# Shaping a minibinder against an arginine repressor

The target, an arginine repressor from an Oscillospiraceae bacterium: MTKSNRLMLIKDIVENNTISTQQDLMNYLSEHGFEITQATVSRDMKELGLTKALNENGVYCYRLPKSASTNEVISKFRRIFRESVISLKISGNIVIIKCFTGMGNAACEALDIMEFEQILGTIAGDNTIFAVVESADKGEELISELNKLLGV

The starting binder, a 91-residue miniprotein: SDDEREFREIQEYAGRFLNIVEAFLDGDDEKIEEYRERIRDADADELADVLDDAYDDADDASDDDEFLRLLRSFKDDIKAELERYRRRRRR

The two are predicted to dock like this:
Amino acid sequence: MTKSNRLMLIKDIVENNTISTQQDLMNYLSEHGFEITQATVSRDMKELGLTKALNENGVYCYRLPKSASTNEVISKFRRIFRESVISLKISGNIVIIKCFTGMGNAACEALDIMEFEQILGTIAGDNTIFAVVESADKGEELISELNKLLGV
Amino acid sequence: SDDEREFREIQEYAGRFLNIVEAFLDGDDEKIEEYRERIRDADADELADVLDDAYDDADDASDDDEFLRLLRSFKDDIKAELERYRRRRRR
Repeated sequence: MTKSNRLMLIKDIVENNTISTQQDLMNYLSEHGFEITQATVSRDMKELGLTKALNENGVYCYRLPKSASTNEVISKFRRIFRESVISLKISGNIVIIKCFTGMGNAACEALDIMEFEQILGTIAGDNTIFAVVESADKGEELISELNKLLGV
Repeated sequence: SDDEREFREIQEYAGRFLNIVEAFLDGDDEKIEEYRERIRDADADELADVLDDAYDDADDASDDDEFLRLLRSFKDDIKAELERYRRRRRR
């Protein structure tokens, strides 16, 4: 809890301010009531994956890694998938995803970007995606996750 | 009639497309409502125009080229269905 709140605050500080040094970050944390050591800040920064890069003003400062930005991209592709898909079925280790005519490739690209671990591979036609999974149990797991995306 | 069912199905596709665009036009509820009314009342030519206009709004609101490419693909597939509908009605 306290560590989780500290990490969230560090993310907010770095996203909303130009932080060029660990001391800058420690000063902001102190202003918010967190008195922590440089060793703790250093470990937190490594855990968040912070790196120095130039910002839009040409100042060298700490930035969050692209993985947070990747989650926003995944959210957009999740919506494309949801709007393209008619129904889901399973046959053994194949999950069959029916799409509106012509939407199969777009839906499959969106599915691939979401990188579901259960999927060994996909093939798409005009209105159908076959997603191959390791087992029927993994197929049921995938169906459950895809249904959450479809709002069911 | 079968013609009316087919066109309403294409209108549903356009509505789904607009649902995607709506996520990028937060705070512009009047424009989204206008698009929904246009889809509901459209003939085939008007429906094609709505799709292009809504895509242009999403393009203006986003700099994500990969997302815009897929969104354009979705739009173009709907317009292809619409063109097939038009051709079947010309004799």

The binder approaches with helices 1 and 4 and the loop before helix 4. They meet the target helix running from K76 to E83, its loop at F100 to G102, and the following helix from M103 to E109.

All structures and binding effects here are model predictions, so experiments might disagree. Each mutant is built on, and compared with, the reference: the best design so far. Changes always refer to the binder.

## Helix 1, the loop and the start of helix 4

Binder N19, in helix 1, makes a backbone hydrogen bond with target R79 and rests against target E83. Does N19M bind worse than the reference?

Prediction: Yes, worse. The mutant has no reliable pose, so its contacts are unknown. Methionine may be a poor substitute for a polar side chain beside these charged residues.

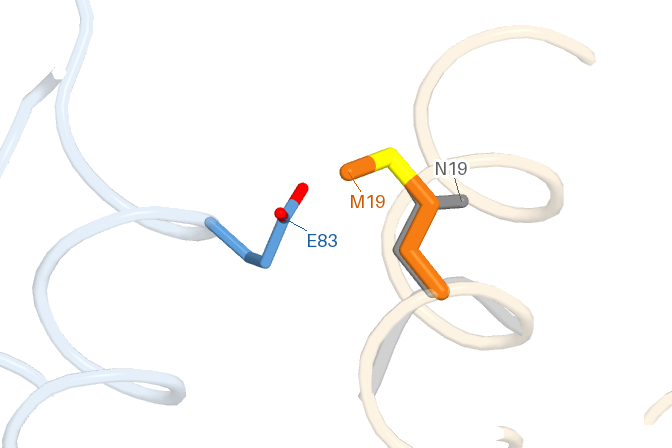
N19M near target E83, with the old side chain gray, the new one orange and target residues blue. Throughout, dashed lines are the polar contacts of just the one model drawn; a bond that most other predictions lack is treated as absent in the text.

Binder R16 lies against target F100 and forms a salt bridge with target E83, while the binder's loop residue D64 pairs with target K76. How would the affinity of R16H+D64N compare?

Prediction: Lower, with no dependable pose. Histidine is mostly uncharged and asparagine is neutral, so both salt bridges are probably lost, though either change could be responsible.

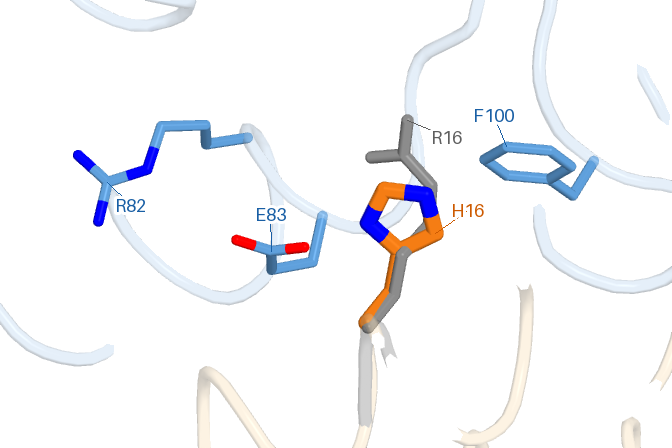
R16H with target R82, E83 and F100.

Binder E66, early in helix 4, only grazes target F77 and I113. Would skipping E66T mean missing a better binder?

Prediction: Yes, it binds better and becomes the reference. T66 packs against target F77, suggesting that a compact side chain with a methyl group suits this aromatic neighbor better than a carboxylate does.

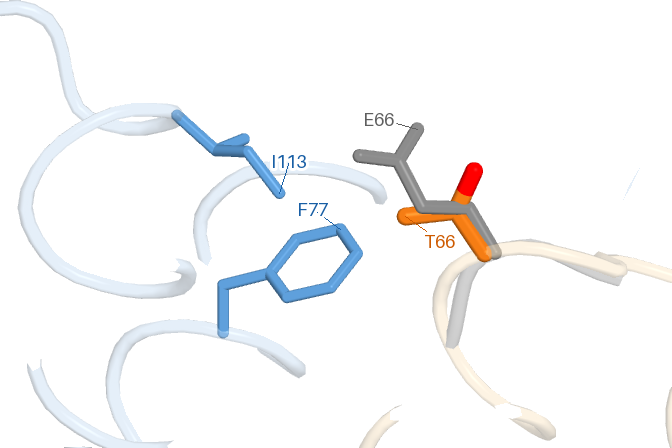
E66T with target F77 and I113.

Binder R16 and D64 still form salt bridges with target E83 and K76, respectively. Is R16K+D64F a weaker binder?

Prediction: Yes, far weaker, and it has no trustworthy pose. Lysine keeps its positive charge, but phenylalanine cannot pair with target K76. That makes D64F a plausible, unproven cause.

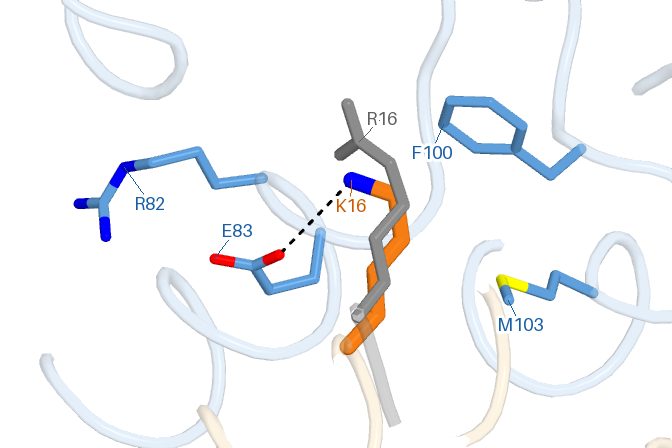
R16K with target R82, E83, F100 and M103.

Imagine R16K+E81Y, which replaces the arginine touching target E83 and F100, and a helix 4 glutamate that brushes target T101. What happens to affinity?

Prediction: It falls. K16 keeps both contacts, including the salt bridge, while Y81 finds no steady partner. The contacts do not clearly explain the decline, and neither change is isolated.

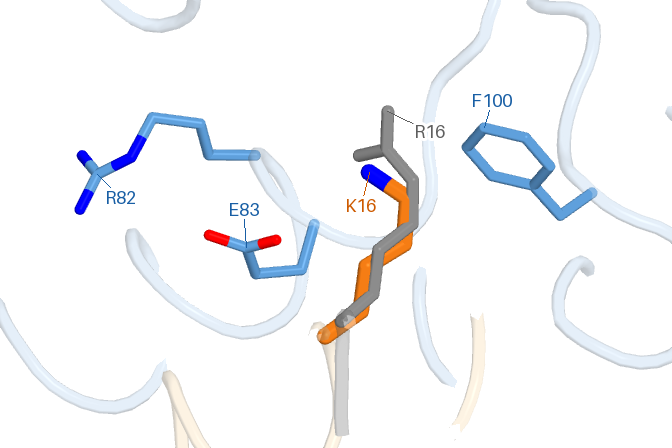
R16K with target R82, E83 and F100.

Binder E12, in helix 1, skims target F100, and binder D64 both packs and pairs with target K76. Would leaving out E12M+D64L forfeit a better binder?

Prediction: No, binding declines and the pose is uncertain. Asparagine, phenylalanine and leucine at position 64 all accompany poorer results. This suggests that the negative charge matters, although each comes with a second change.

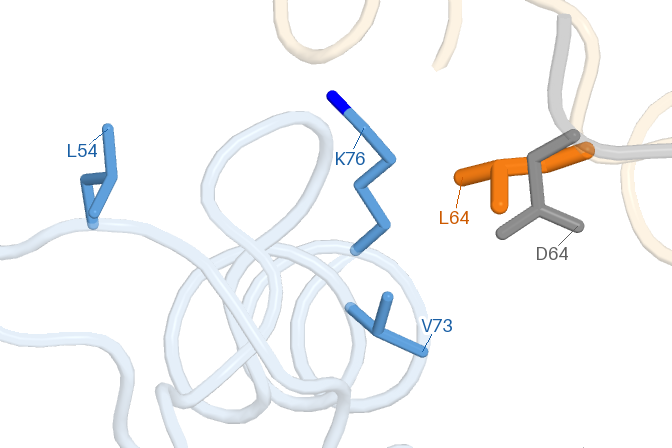
D64L with target L54, V73 and K76.

Binder N19 hydrogen-bonds with target R79 and E83, and binder F24, also in helix 1, lightly touches target L54. Does N19R+F24T bind worse?

Prediction: No, the two are comparable, so the reference stands. R19 keeps the backbone bond with target R79 and forms a salt bridge with target E83. T24 just reaches target K76, and binder I78 loses contact with target M103. Gains and losses may cancel.

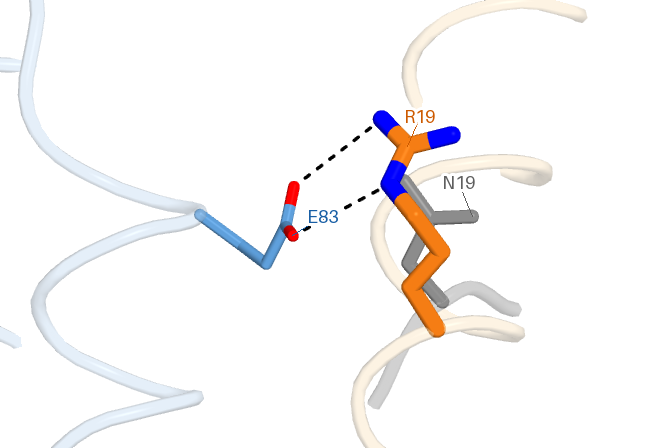
N19R with target E83.

## The middle of helix 4 and its neighbors

Binder L70 sits against target F77, I80 and E109, whereas binder S73 has no steady partner. How would L70V+S73M compare in affinity?

Prediction: Higher, and both changes carry forward. V70 keeps the same partners, M73 reaches target N105, A106 and E109, and binder F74 gains contact with target A106. Methionine's long, flexible side chain probably covers surface that serine cannot reach, though the credit belongs to the pair.

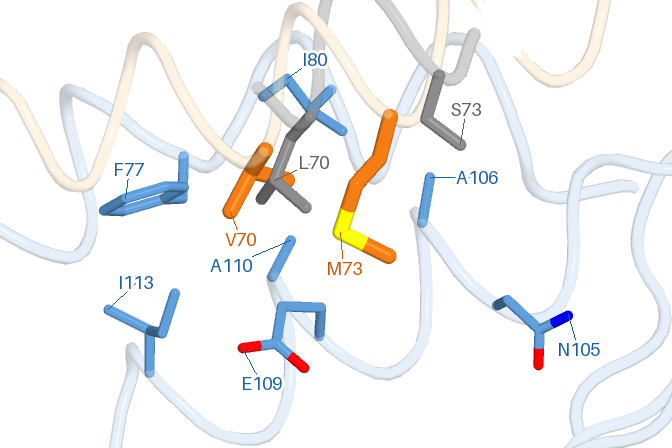
L70V+S73M with target F77, I80, N105, A106, E109, A110 and I113.

Binder D77, in helix 4, presses against target G102. Would passing over D77G mean missing an improvement?

Prediction: Yes, it binds better and joins the reference. G77 makes only glancing contact with target G102. Glycine usually destabilizes a helix, but here that cost may be outweighed by removing a charged side chain from a tight spot against the target backbone.

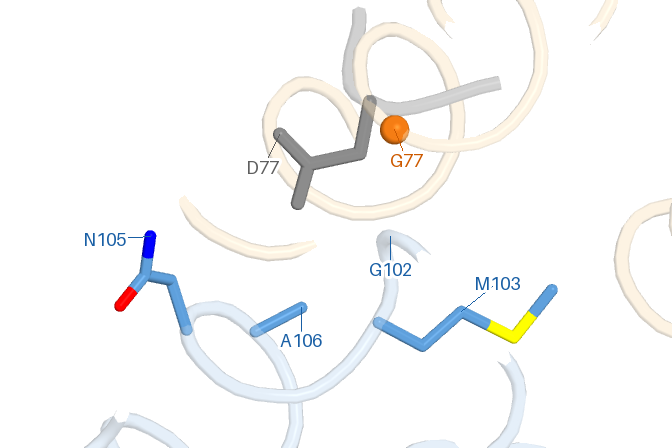
D77G with target G102, M103, N105 and A106.

Binder I20, in helix 1, contacts target R79, I80 and E83, and binder V70 contacts target F77, I80, A106 and E109. Is I20V+V70Y worse at binding?

Prediction: Yes, far worse. V20 retains only target E83, while Y70 gains a hydrogen bond to target E109 but leaves target F77. The pose shifts, creating some contacts elsewhere but separating binder R16 from target F100 and breaking its salt bridge. Shrinking one central side chain while enlarging another probably spoils the fit.

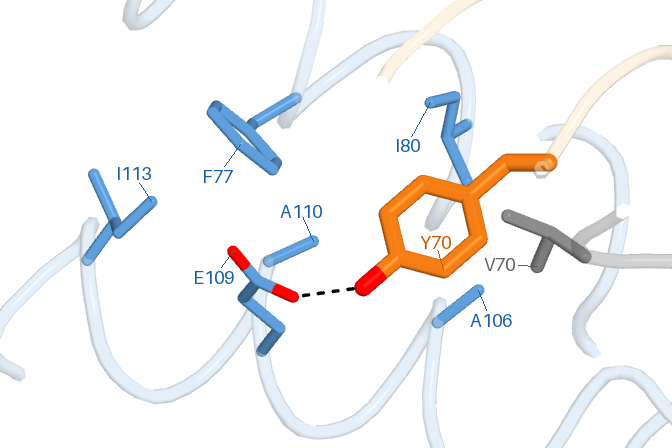
V70Y with target F77, I80, A106, E109, A110 and I113.

## Across helices 1, 3 and 4

Binder A23, in helix 1, rests against target R79. What would A23D do to affinity?

Prediction: It stays roughly unchanged, and the reference keeps alanine. D23 forms a salt bridge with target R79, but the cost of stripping water from both charges may offset the attraction.

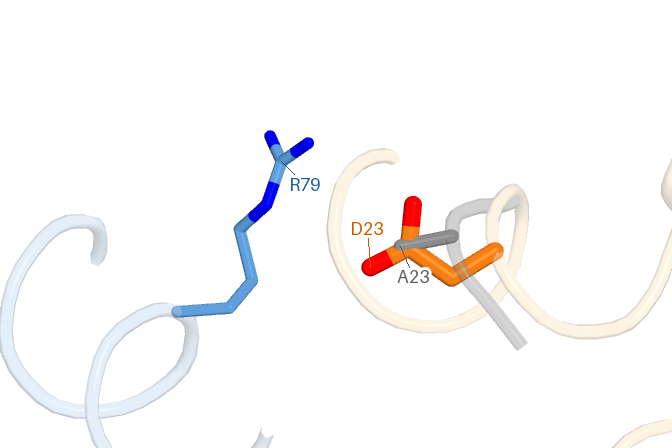
A23D with target R79.

Binder F74, in helix 4, spans target E83, S84, M103 and A106. Would setting F74P aside mean losing a better binder?

Prediction: No, binding weakens. P74 touches only target A106. Losing the broad aromatic ring is a likely cause, and proline may also distort the helix because it cannot donate a backbone hydrogen bond.

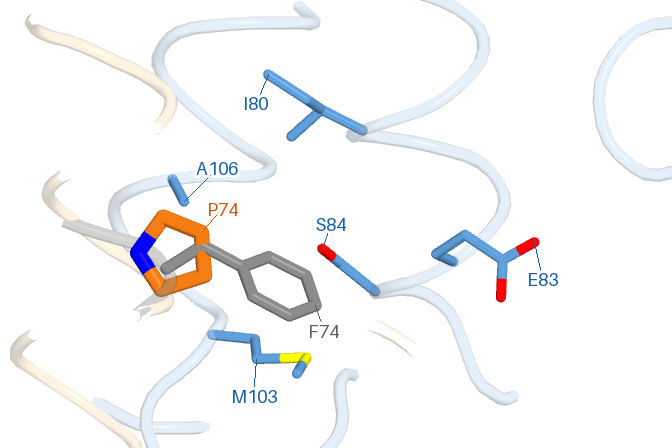
F74P with target I80, E83, S84, M103 and A106.

Binder Y13, in helix 1, lies against target F100 and M103, and binder I78, in helix 4, also meets target M103. Does Y13L+I78V bind worse?

Prediction: No, it binds better, and the reference takes both changes. L13 keeps only target F100, and V78 keeps target M103. No added contact explains the gain, though smaller hydrophobic side chains may fit more comfortably here.

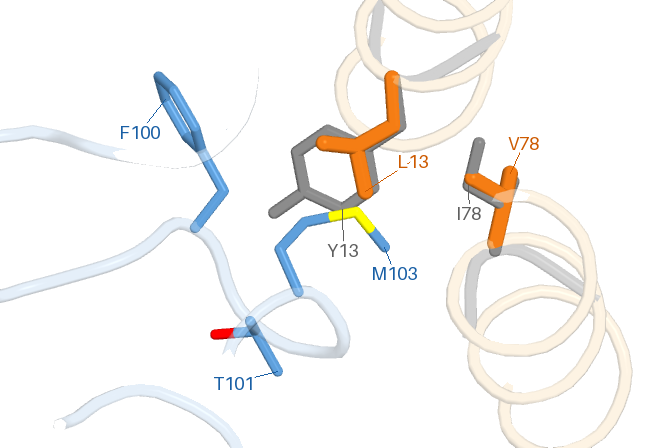
Y13L+I78V with target F100, T101 and M103.

Binder A48, in helix 3, has no lasting contact with the target. Where would A48L stand in affinity?

Prediction: Far below the reference. L48 has no steady target contact either, yet binder I20 loses target R79 and binder F24 loses target K76, while binder N19 regains its backbone bond with target R79. The larger side chain may disturb the binder's own packing and so displace helix 1.

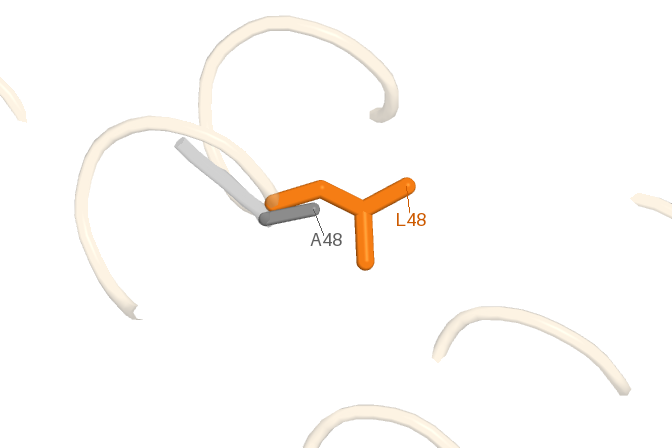
A48L, with no target residue close enough to be drawn.

Binder A61, in helix 3, has no steady target partner, and binder G77 just brushes target G102 and M103. Would omitting A61W+G77F mean missing a better binder?

Prediction: No, binding drops sharply. W61 finds no steady partner, while F77 on the binder packs against target T101, G102 and M103. The pose shifts: binder M73 loses target E109, and binder F74 loses target S84 and A106. The new ring may wedge helix 4 away, consistent with glycine's advantage there, but tryptophan could contribute too.

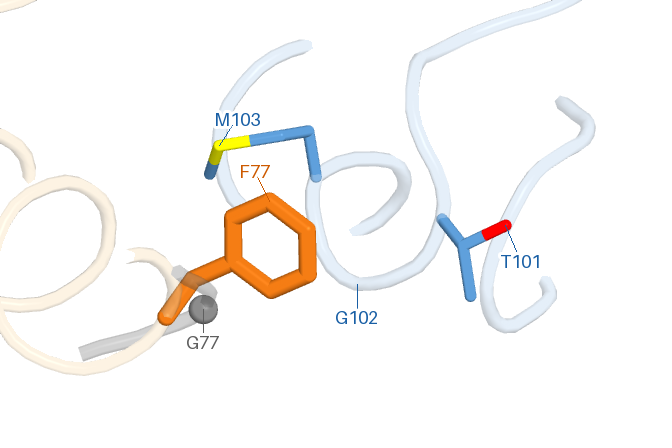
G77F with target T101, G102 and M103.

## What the target asks of a binder

The best design carries Y13L+E66T+L70V+S73M+D77G+I78V. It has a confidently modelled interface and is predicted to bind far better than the start.

Its sequence: SDDEREFREIQELAGRFLNIVEAFLDGDDEKIEEYRERIRDADADELADVLDDAYDDADDASDDDTFLRVLRMFKDGVKAELERYRRRRRR

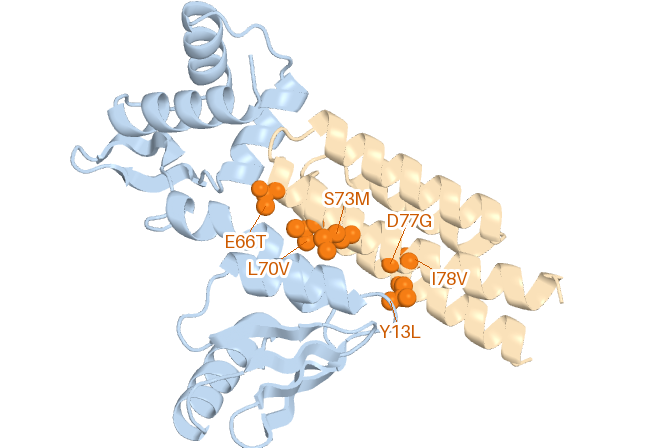
The final complex, with the target pale blue, the binder pale orange and side chains that differ from the start shown as orange spheres.

The predictions favor a closely fitted, largely hydrophobic center. Binder I20, F67 and V70 gather around target I80, with compact T66 against target F77. Binder M73 reaches target N105, A106 and E109, and aromatic F74 spans target S84 and M103. Near target F100 to M103, the models prefer modest side chains: leucine at binder position 13 together with valine at 78, and glycine at 77.

Around this center, they favor keeping complementary charges: binder R16 with target E83, and binder D64 with target K76. Binder R69 also pairs with target E109, though no mutant tests it. Binder position 19 appears to need a polar side chain, while new salt bridges there or at 23 bring no clear predicted gain.

The predictions argue against proline at binder position 74 and leucine at 48, even though 48 lies outside the interface. Less certainly, since these changes come in pairs, they discourage removing the charge at 64, shortening I20, and placing bulky aromatic rings at 70 or 77.